A binder for this PadR family transcriptional regulator from Oscillospiraceae faces a mixed chemical problem. The site sets tyrosines, alanines and methionines among charged side chains, so the binder must cover nonpolar surface without leaving polar groups stranded away from water.

The target sequence is: MANGEPTKKVSVELLCLSLLQEKDMYGYEMSQEIFRRSGGLLSMAEAAIYMSMYRLVKRGVVTDRRELSGDVKSRVRVYYHLTESGMEYFQEILADYKRSAQGMQNFFAYHTEDDHERN

The starting minibinder, 94 residues long, is: GELEKAKKEQDKFFDVAKEFLKKNGYTKVSDELKNALAAELEKNGYEVTARKEKEGDEEASRYVSYKDGEPVNAIYVWFDENGDPQVVPAPAHP

This is the structural model for those sequences.
């Protein structure tokens, strides 16, 4: 429900860049990790990931390269790599997200007497 | 070697789509574009499937080429905020 809605969406950029700071990945791999690490609560269409990666490549935040897969099919995969300037951008958007997330948590914690009445 | 040959074949597929979009004034994803680009790819000798995909307010169309029944190349086509067409690699699966 929250994914794909126009306001309050989890940023595809934020999640993908977080993964890329760990290692280079291809788009499907990032899609699988987002779903797995979120316990299935975040699901992103492959198209959204590839569209975001294209924009980030044009901006120099990531680079791409094509490699053959190591399996029997030996298909071309596009791997993405987080650049040094991309790391700076990632840290900025991560900090913005953390500030916003903390604000949301503070807001809901203010209703502690309502929480007690829920029993 | 093998990688460069595979890249070259993939680039030929991309180039057909890029040239088609350059010559035609589409500004958004539509069934008309999907059908027309699929037909252009078939005219150029590719066996293709095509479908529209949507994520929130963003929309793309995905074209997958086949050789001997196996998916071999794929692209997404969408339009940026200026209405300019973009063609990017996509996973080659049905």
């Amino acid at each position: 429900m929250a994914n794909g809605e126009p306001t309050k969406k989890v940023s595809v950029e934020l999640l993908c860049l977080s993964l890329l700071q760990e290692k280079d990945m291809y788009g499907y791999e990032m899609s699988q990790e987002i779903f797995r690490r979120s316990g299935g609560l975040l699901s992103m269409a492959e198209a959204a990931i590839y569209m975001s990666m294209y924009r980030l490549v044009k901006r120099g935040v990531v680079t791409d390269r094509r490699e053959l897969s190591g399996d029997v099919k030996s298909r071309v995969r596009v791997y993405y790599h987080l650049t040094e300037s991309g790391m700076e951008y990632f840290q900025e958007i991560l900090a913005d997200y953390k500030r916003s997330a903390q604000g949301m948590q503070n807001f809901f914690a203010y209703h502690t007497e309502d929480d007690h009445e829920r029993n | 070697g093998e990688l460069e040959k595979a890249k070259k074949e993939q680039d030929k597929f991309f180039d057909v789509a890029k040239e088609f979009l350059k010559k035609n004034g589409y500004t958004k994803v539509s069934d008309e574009l999907k059908n027309a680009l699929a037909a252009e790819l078939e005219k150029n000798g590719y066996e293709v499937t095509a479908r529209k995909e949507k994520e929130g307010d963003e929309e793309a169309s995905r074209y997958v080429s086949y050789k001997d029944g196996e998916p071999v190349n794929a692209i997404y086509v969408w339009f940026d905020e200026n209405g300019d067409p973009q063609v990017v690699p996509a996973p080659a699966h049905p």

All structures and binding outcomes here are predictions from modeled complexes, with nothing measured. Each design makes replacements in the working design, meaning the best binder so far, and is compared with it.

## Design 1: Position 7

Changing lysine 7 to leucine likely leaves engagement with the target about steady. In the binder's first helix, Lys7 rests against target Arg66. Leucine keeps that contact and also reaches target Val76, but the added nonpolar contact brings no evident benefit. The starting sequence remains the working design.

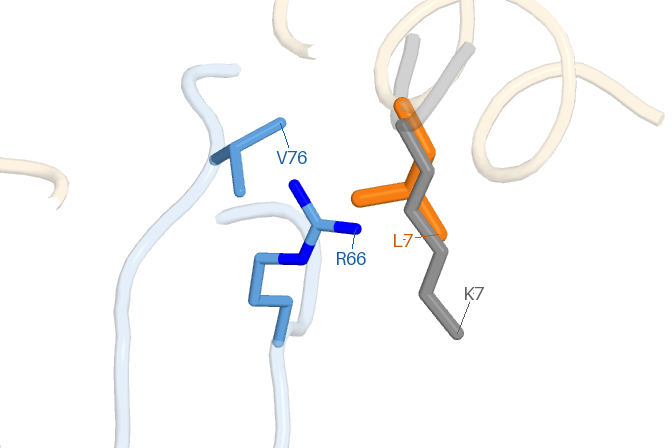
Lysine 7 to leucine beside target Arg66 and Val76, with the old side chain gray, the new one orange and target residues blue. In every panel, a dashed line is a polar contact in that particular model; only those that persist from model to model count as bonds in the text.

## Design 2: Positions 71 and 94

Changing proline 71 to alanine and proline 94 to aspartate is predicted to enhance affinity greatly. In the third strand, Pro71 only grazes target Arg75, whereas Ala71 makes a backbone hydrogen bond to it. Proline lacks an amide hydrogen, so replacing it plausibly frees the backbone to pair. Neither residue at the binder's terminal position 94 holds a steady contact in this comparison, but the two effects cannot be separated. Both replacements enter the working design.

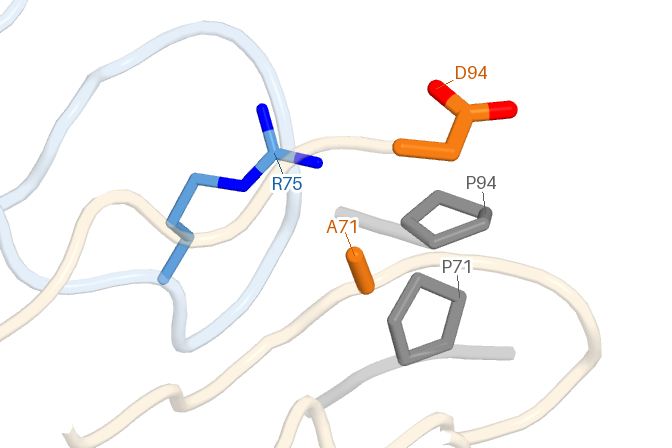
Proline 71 to alanine and proline 94 to aspartate, with target Arg75.

## Design 3: Position 91

Given proline 91 to aspartate, binding is expected to improve. This loop proline lies against target Glu46 and Tyr50. Aspartate nestles among target Tyr26, Tyr28, Tyr50 and Arg77, hydrogen bonding to Tyr50 and to the backbone of Gly27, Tyr28 and Val78. A short carboxylate probably suits this pocket because it can accept bonds from backbone amides. Asp91 is carried forward.

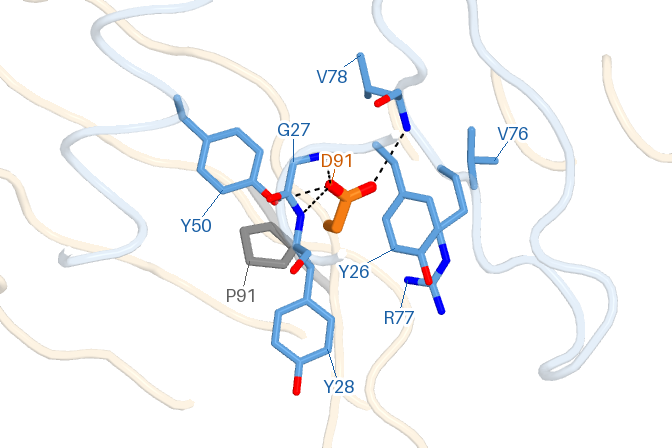
Proline 91 to aspartate among target Tyr26, Gly27, Tyr28, Tyr50, Arg77 and Val78.

## Design 4: Positions 3 and 91

Modeling leucine 3 to arginine with aspartate 91 to glutamine suggests poorer binding. In the first helix, Arg3 keeps leucine's contact with target Leu68 but loses Glu67. Gln91 gains a hydrogen bond to target Arg77 while giving up aspartate's bonds to the target backbone, perhaps because it is longer and neutral. Neither replacement is kept.

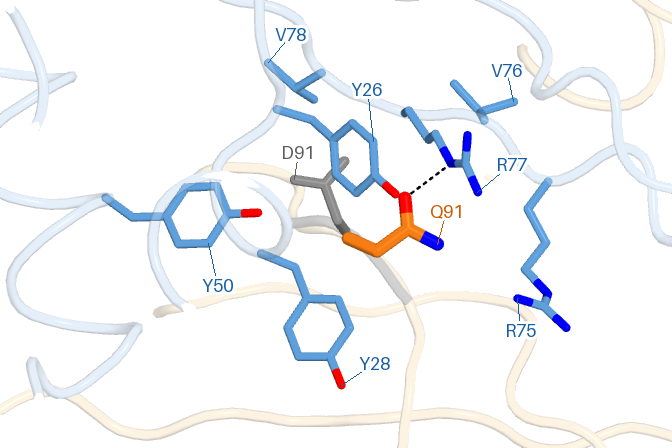
Aspartate 91 to glutamine near target Tyr26, Tyr28, Tyr50 and Arg77.

## Design 5: Positions 58 and 90

With glutamate 58 to phenylalanine and alanine 90 to arginine, engagement likely fades. On the second strand, Phe58 still touches target Met51 and adds Ala47, but forfeits glutamate's salt bridge to Arg55. In the binder's loop, Arg90 stays against target Tyr50 and pairs with Glu46. The new contacts apparently do not repay the losses, and the working design stands.

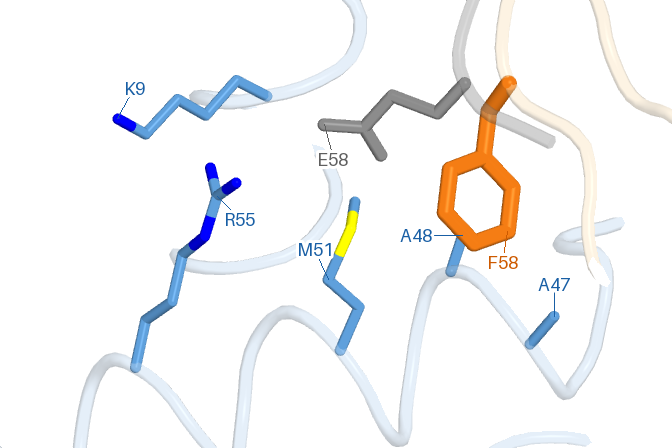
Glutamate 58 to phenylalanine near target Ala47, Met51 and Arg55.

## Design 6: Positions 76 and 88

Changing tyrosine 76 to valine and valine 88 to phenylalanine is predicted to reduce affinity. Tyr76, on the third strand, spans target Glu46, Ala47 and Tyr50, while valine reaches only Tyr50. On the fourth strand, Phe88 adds target Tyr50 and Tyr80 to the existing Tyr54 contact. A ring gained in one place may not substitute for a ring lost in another. Both replacements are dropped.

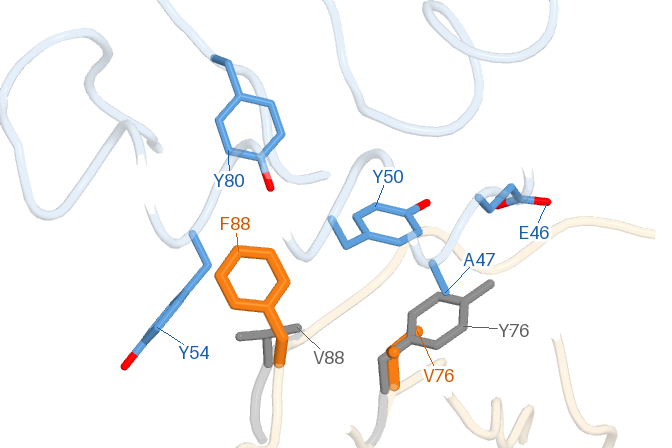
Tyrosine 76 to valine and valine 88 to phenylalanine, with target Glu46, Ala47, Tyr50, Tyr54 and Tyr80.

## Design 7: Positions 7 and 53

Given lysine 7 to leucine and glutamate 53 to arginine, diminished binding is expected. Leu7 again touches target Arg66 and Val76. Glu53, on the first strand, rests on target Ala47 and hydrogen bonds to its backbone, whereas arginine finds no lasting partner. Since Leu7 alone is about neutral in Design 1, Arg53 is the likelier cause. Neither is adopted.

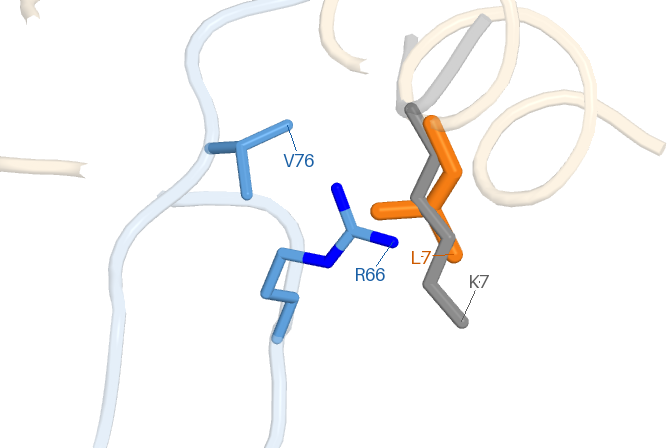
Lysine 7 to leucine, with target Arg66 and Val76.

## Design 8: Positions 53 and 71

Modeling glutamate 53 to alanine with alanine 71 to valine suggests far poorer binding. Ala53 cannot make glutamate's hydrogen bond to target Ala47, and Val71 loses the backbone bond to target Arg75, possibly because its branched side chain hinders close approach. New salt bridges from binder Glu70 to target Lys73 and Arg75 do not appear to compensate. The working design is unchanged.

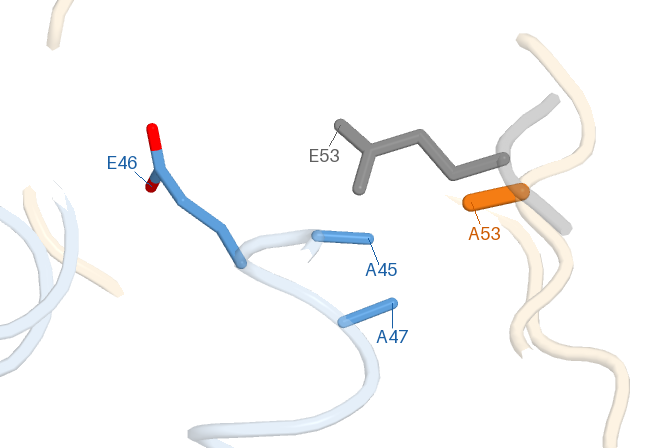
Glutamate 53 to alanine beside target Ala45, Glu46 and Ala47.

## Design 9: Positions 53 and 88

The variant with glutamate 53 to arginine and valine 88 to phenylalanine likely engages the target more weakly. Phe88 again extends from target Tyr54 to Tyr50 and Tyr80, while Arg53 only brushes target Ala47. Arginine removes a like-charge pairing with target Glu46, but glutamate's hydrogen bond may matter more. The pair is set aside.

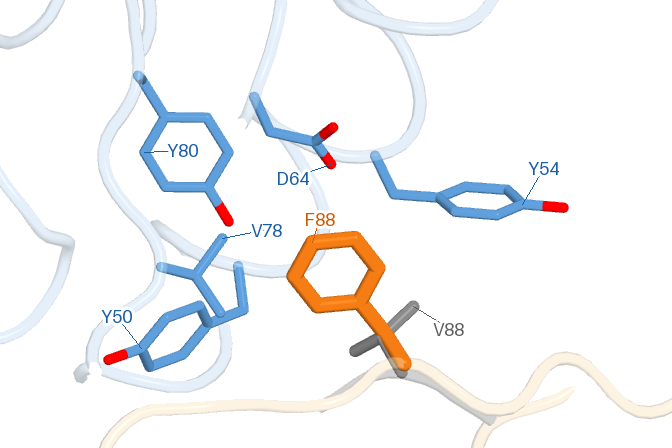
Valine 88 to phenylalanine among target Tyr50, Tyr54 and Tyr80.

## Design 10: Positions 3 and 91

Changing leucine 3 to isoleucine and aspartate 91 to arginine is predicted to reduce affinity sharply. Ile3 preserves the contacts with target Glu67 and Leu68. Arg91 loses aspartate's hydrogen bonds and brings positive charge close to target Arg75 and Arg77, making it the more plausible cause. Neither replacement is retained.

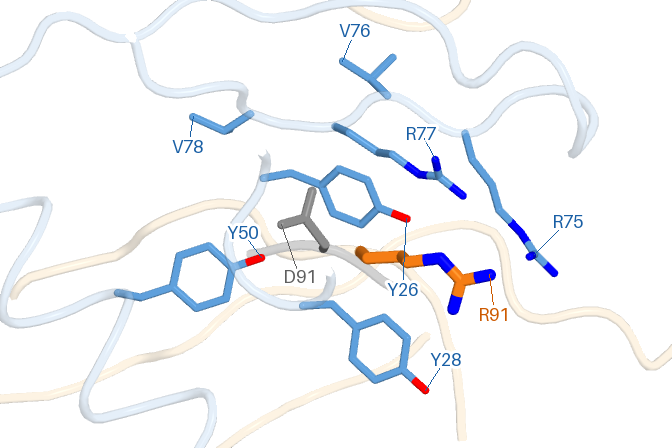
Aspartate 91 to arginine near target Tyr26, Tyr28, Arg75 and Arg77.

## Design 11: Positions 51 and 55

Given arginine 51 to tyrosine and glutamate 55 to arginine, binding is expected to diminish. Both lie on the first strand, where position 51 has little target contact either way. Glu55 touches target Lys8, Ala45 and Ala48 and bonds to the Ala45 backbone. Arginine bonds to the target's Ser43 backbone instead and loses Lys8 and Ala48, suggesting a poorer fit. The working design stays.

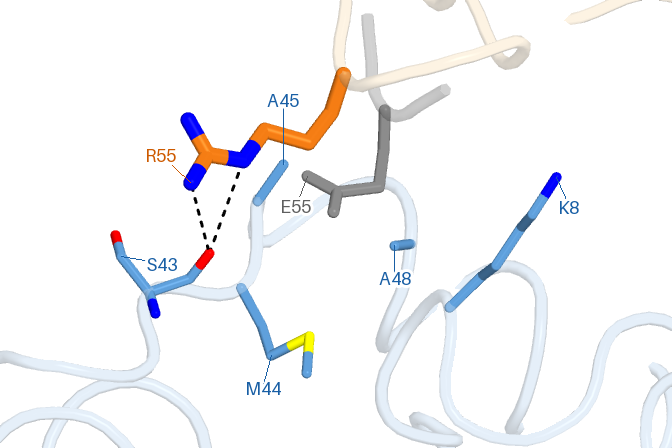
Glutamate 55 to arginine near target Lys8, Ser43, Ala45 and Ala48.

## Design 12: Positions 7 and 77

Modeling lysine 7 to isoleucine with valine 77 to alanine suggests better binding. Ile7 leans on target Arg66 just as lysine does, and position 77, on the third strand, has no stable target contact before or after. The contacts do not explain the gain, and neither replacement can be credited alone. Both join the working design.

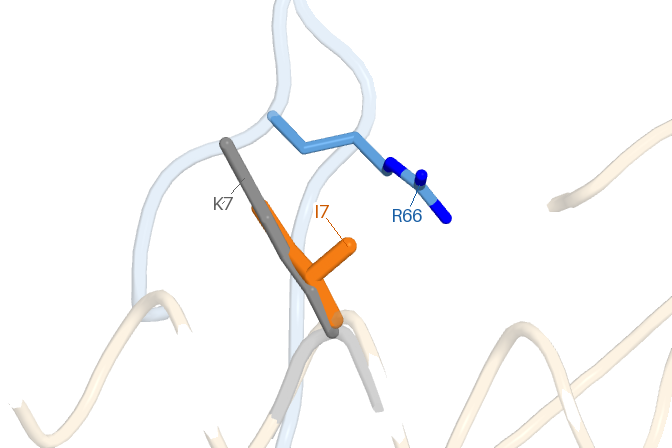
Lysine 7 to isoleucine beside target Arg66.

## Design 13: Positions 54 and 59

With lysine 54 to arginine and glutamate 59 to arginine, engagement likely weakens. The original strand residues skim target Ala45 and Met51, respectively, and neither arginine settles on the target. The cost may be indirect, since binder Glu53 loses its bond to target Ala47 and binder Glu58 its salt bridge to target Lys9. Both replacements are discarded.

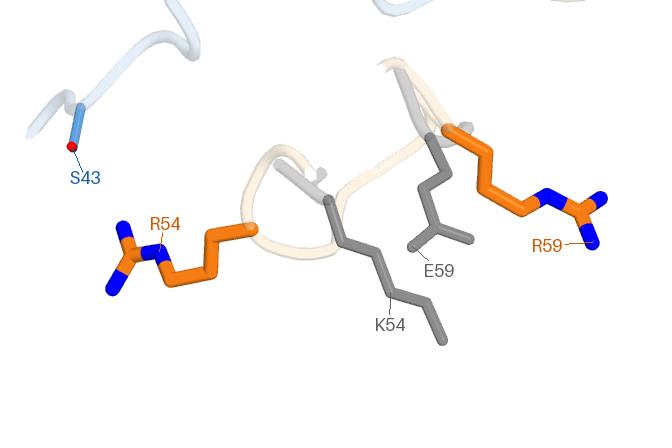
Lysine 54 to arginine and glutamate 59 to arginine, with target Ser43 and the old binder laid onto the new pose.

## Design 14: Positions 55 and 88

Changing glutamate 55 to glutamine and valine 88 to proline is predicted to reduce affinity greatly. Gln55 keeps the contacts with target Ala45 and Ala48, and Pro88 still meets target Tyr54, although binder Glu58 loses its bridge to target Lys9. These contacts hardly explain so large a drop. Proline may strain the fourth strand, or the missing charge may matter. Neither is kept.

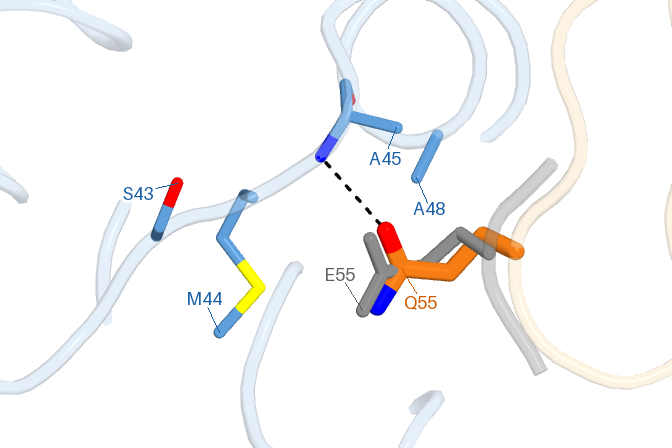
Glutamate 55 to glutamine near target Ser43, Met44, Ala45 and Ala48.

## Design 15: Positions 55 and 91

Given glutamate 55 to asparagine and aspartate 91 to histidine, weaker binding is expected. The shorter Asn55 touches target Ala48 but no longer bonds to Ala45. His91 stays against target Tyr26, Tyr28 and Arg77 without aspartate's bonds to the target backbone. Either loss could contribute, and the working design holds.

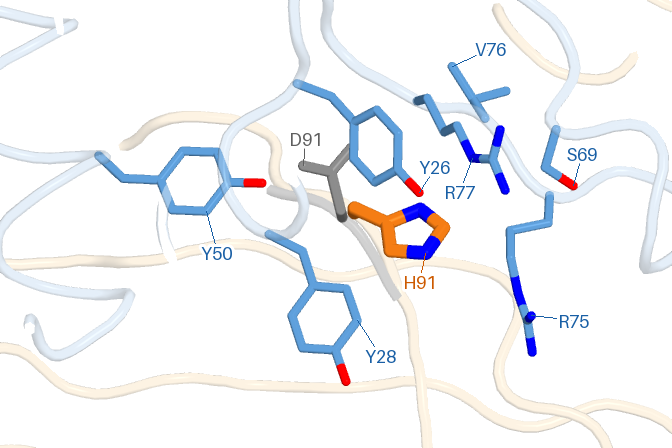
Aspartate 91 to histidine among target Tyr26, Tyr28, Tyr50, Arg75 and Arg77.

## Design 16: Positions 53 and 71

Modeling glutamate 53 to histidine with alanine 71 to glutamine suggests poorer binding. Gln71 preserves the backbone bond to target Arg75, but His53 loses the bond to target Ala47. Binder Glu55 and Glu58 also lose polar contacts, so a disturbance of this acidic patch may be responsible. Neither replacement goes forward.

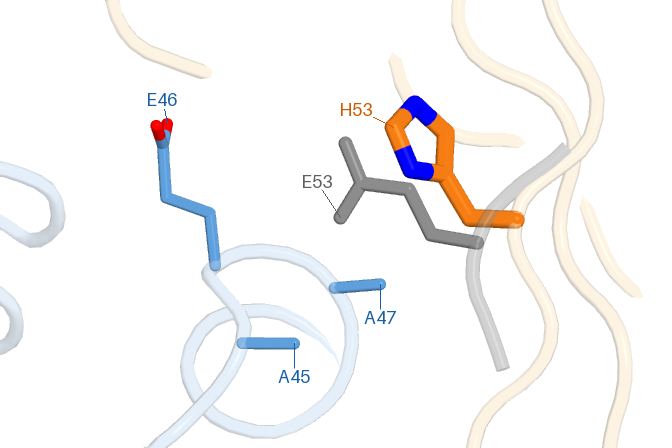
Glutamate 53 to histidine beside target Ala45, Glu46 and Ala47.

## Design 17: Positions 7 and 76

With isoleucine 7 to alanine and tyrosine 76 to lysine, engagement likely fades steeply. Ala7 still touches target Arg66 and adds a backbone hydrogen bond to it. Lys76 trades tyrosine's broad contact with target Glu46, Ala47 and Tyr50 for a salt bridge to Glu46. Binder Glu53 and Glu55 also lose their bonds to the target backbone, so the ring may help seat the sheet. Both replacements are rejected.

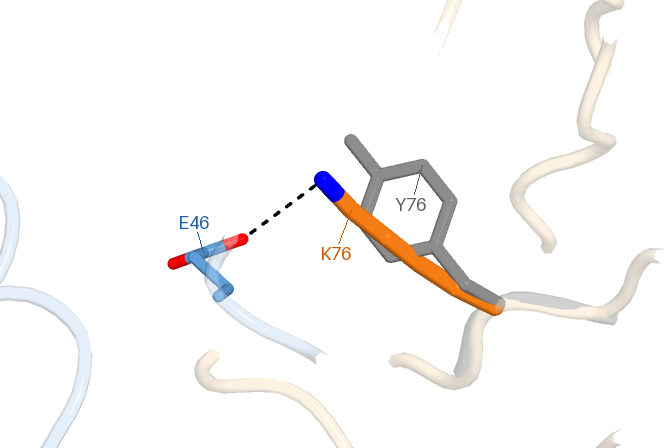
Tyrosine 76 to lysine beside target Glu46, with the old binder laid onto the new pose.

## What the target wants

The best binder overall is Design 12, which carries Ile7, Ala71, Ala77, Asp91 and Asp94. It is predicted to bind far better than the start, with a confidently modeled interface.

Its sequence is: GELEKAIKEQDKFFDVAKEFLKKNGYTKVSDELKNALAAELEKNGYEVTARKEKEGDEEASRYVSYKDGEAVNAIYAWFDENGDPQVVPADAHD

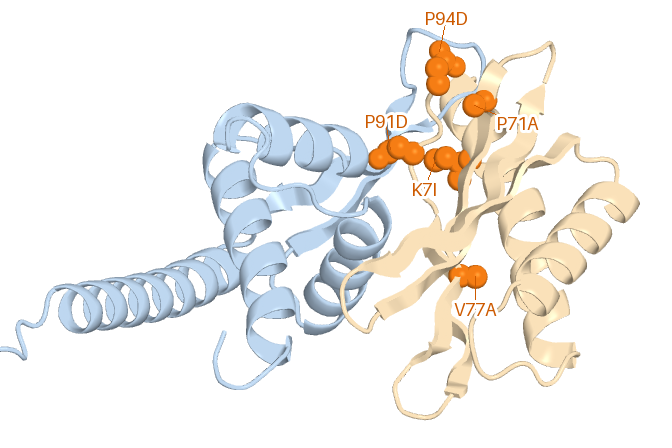
The final complex, with the target pale blue, the binder pale orange and side chains that differ from the start as orange spheres.

The predictions favor hydrogen bonds to the target's backbone. The clearest case is aspartate at binder position 91, the only replacement shown to help on its own. Glutamates at 53 and 55 similarly engage target Ala47 and Ala45, while binder Glu58 pairs with target Lys9 and Arg55. A small alanine at 71 lets the binder's own backbone bond to target Arg75, which also meets binder Asp94 in the final model.

For nonpolar contact, the favored design keeps aromatic Tyr76 over target Ala47 and Tyr50, and compact Val88 against target Tyr54. Binder Trp78, never varied, covers target Met51 and Tyr54, while the helix lays Leu3 and Ile7 along the target strand from Arg66 to Leu68.

The predictions disfavor larger neutral or positive residues at 91, removal of the acids at 53, 55 and 58, loss of the ring at 76, and proline in the contacting strands. These warnings come from paired replacements, so each is an inference. Added bulk or a new salt bridge seems a poor trade when it costs an existing hydrogen bond to the target's backbone.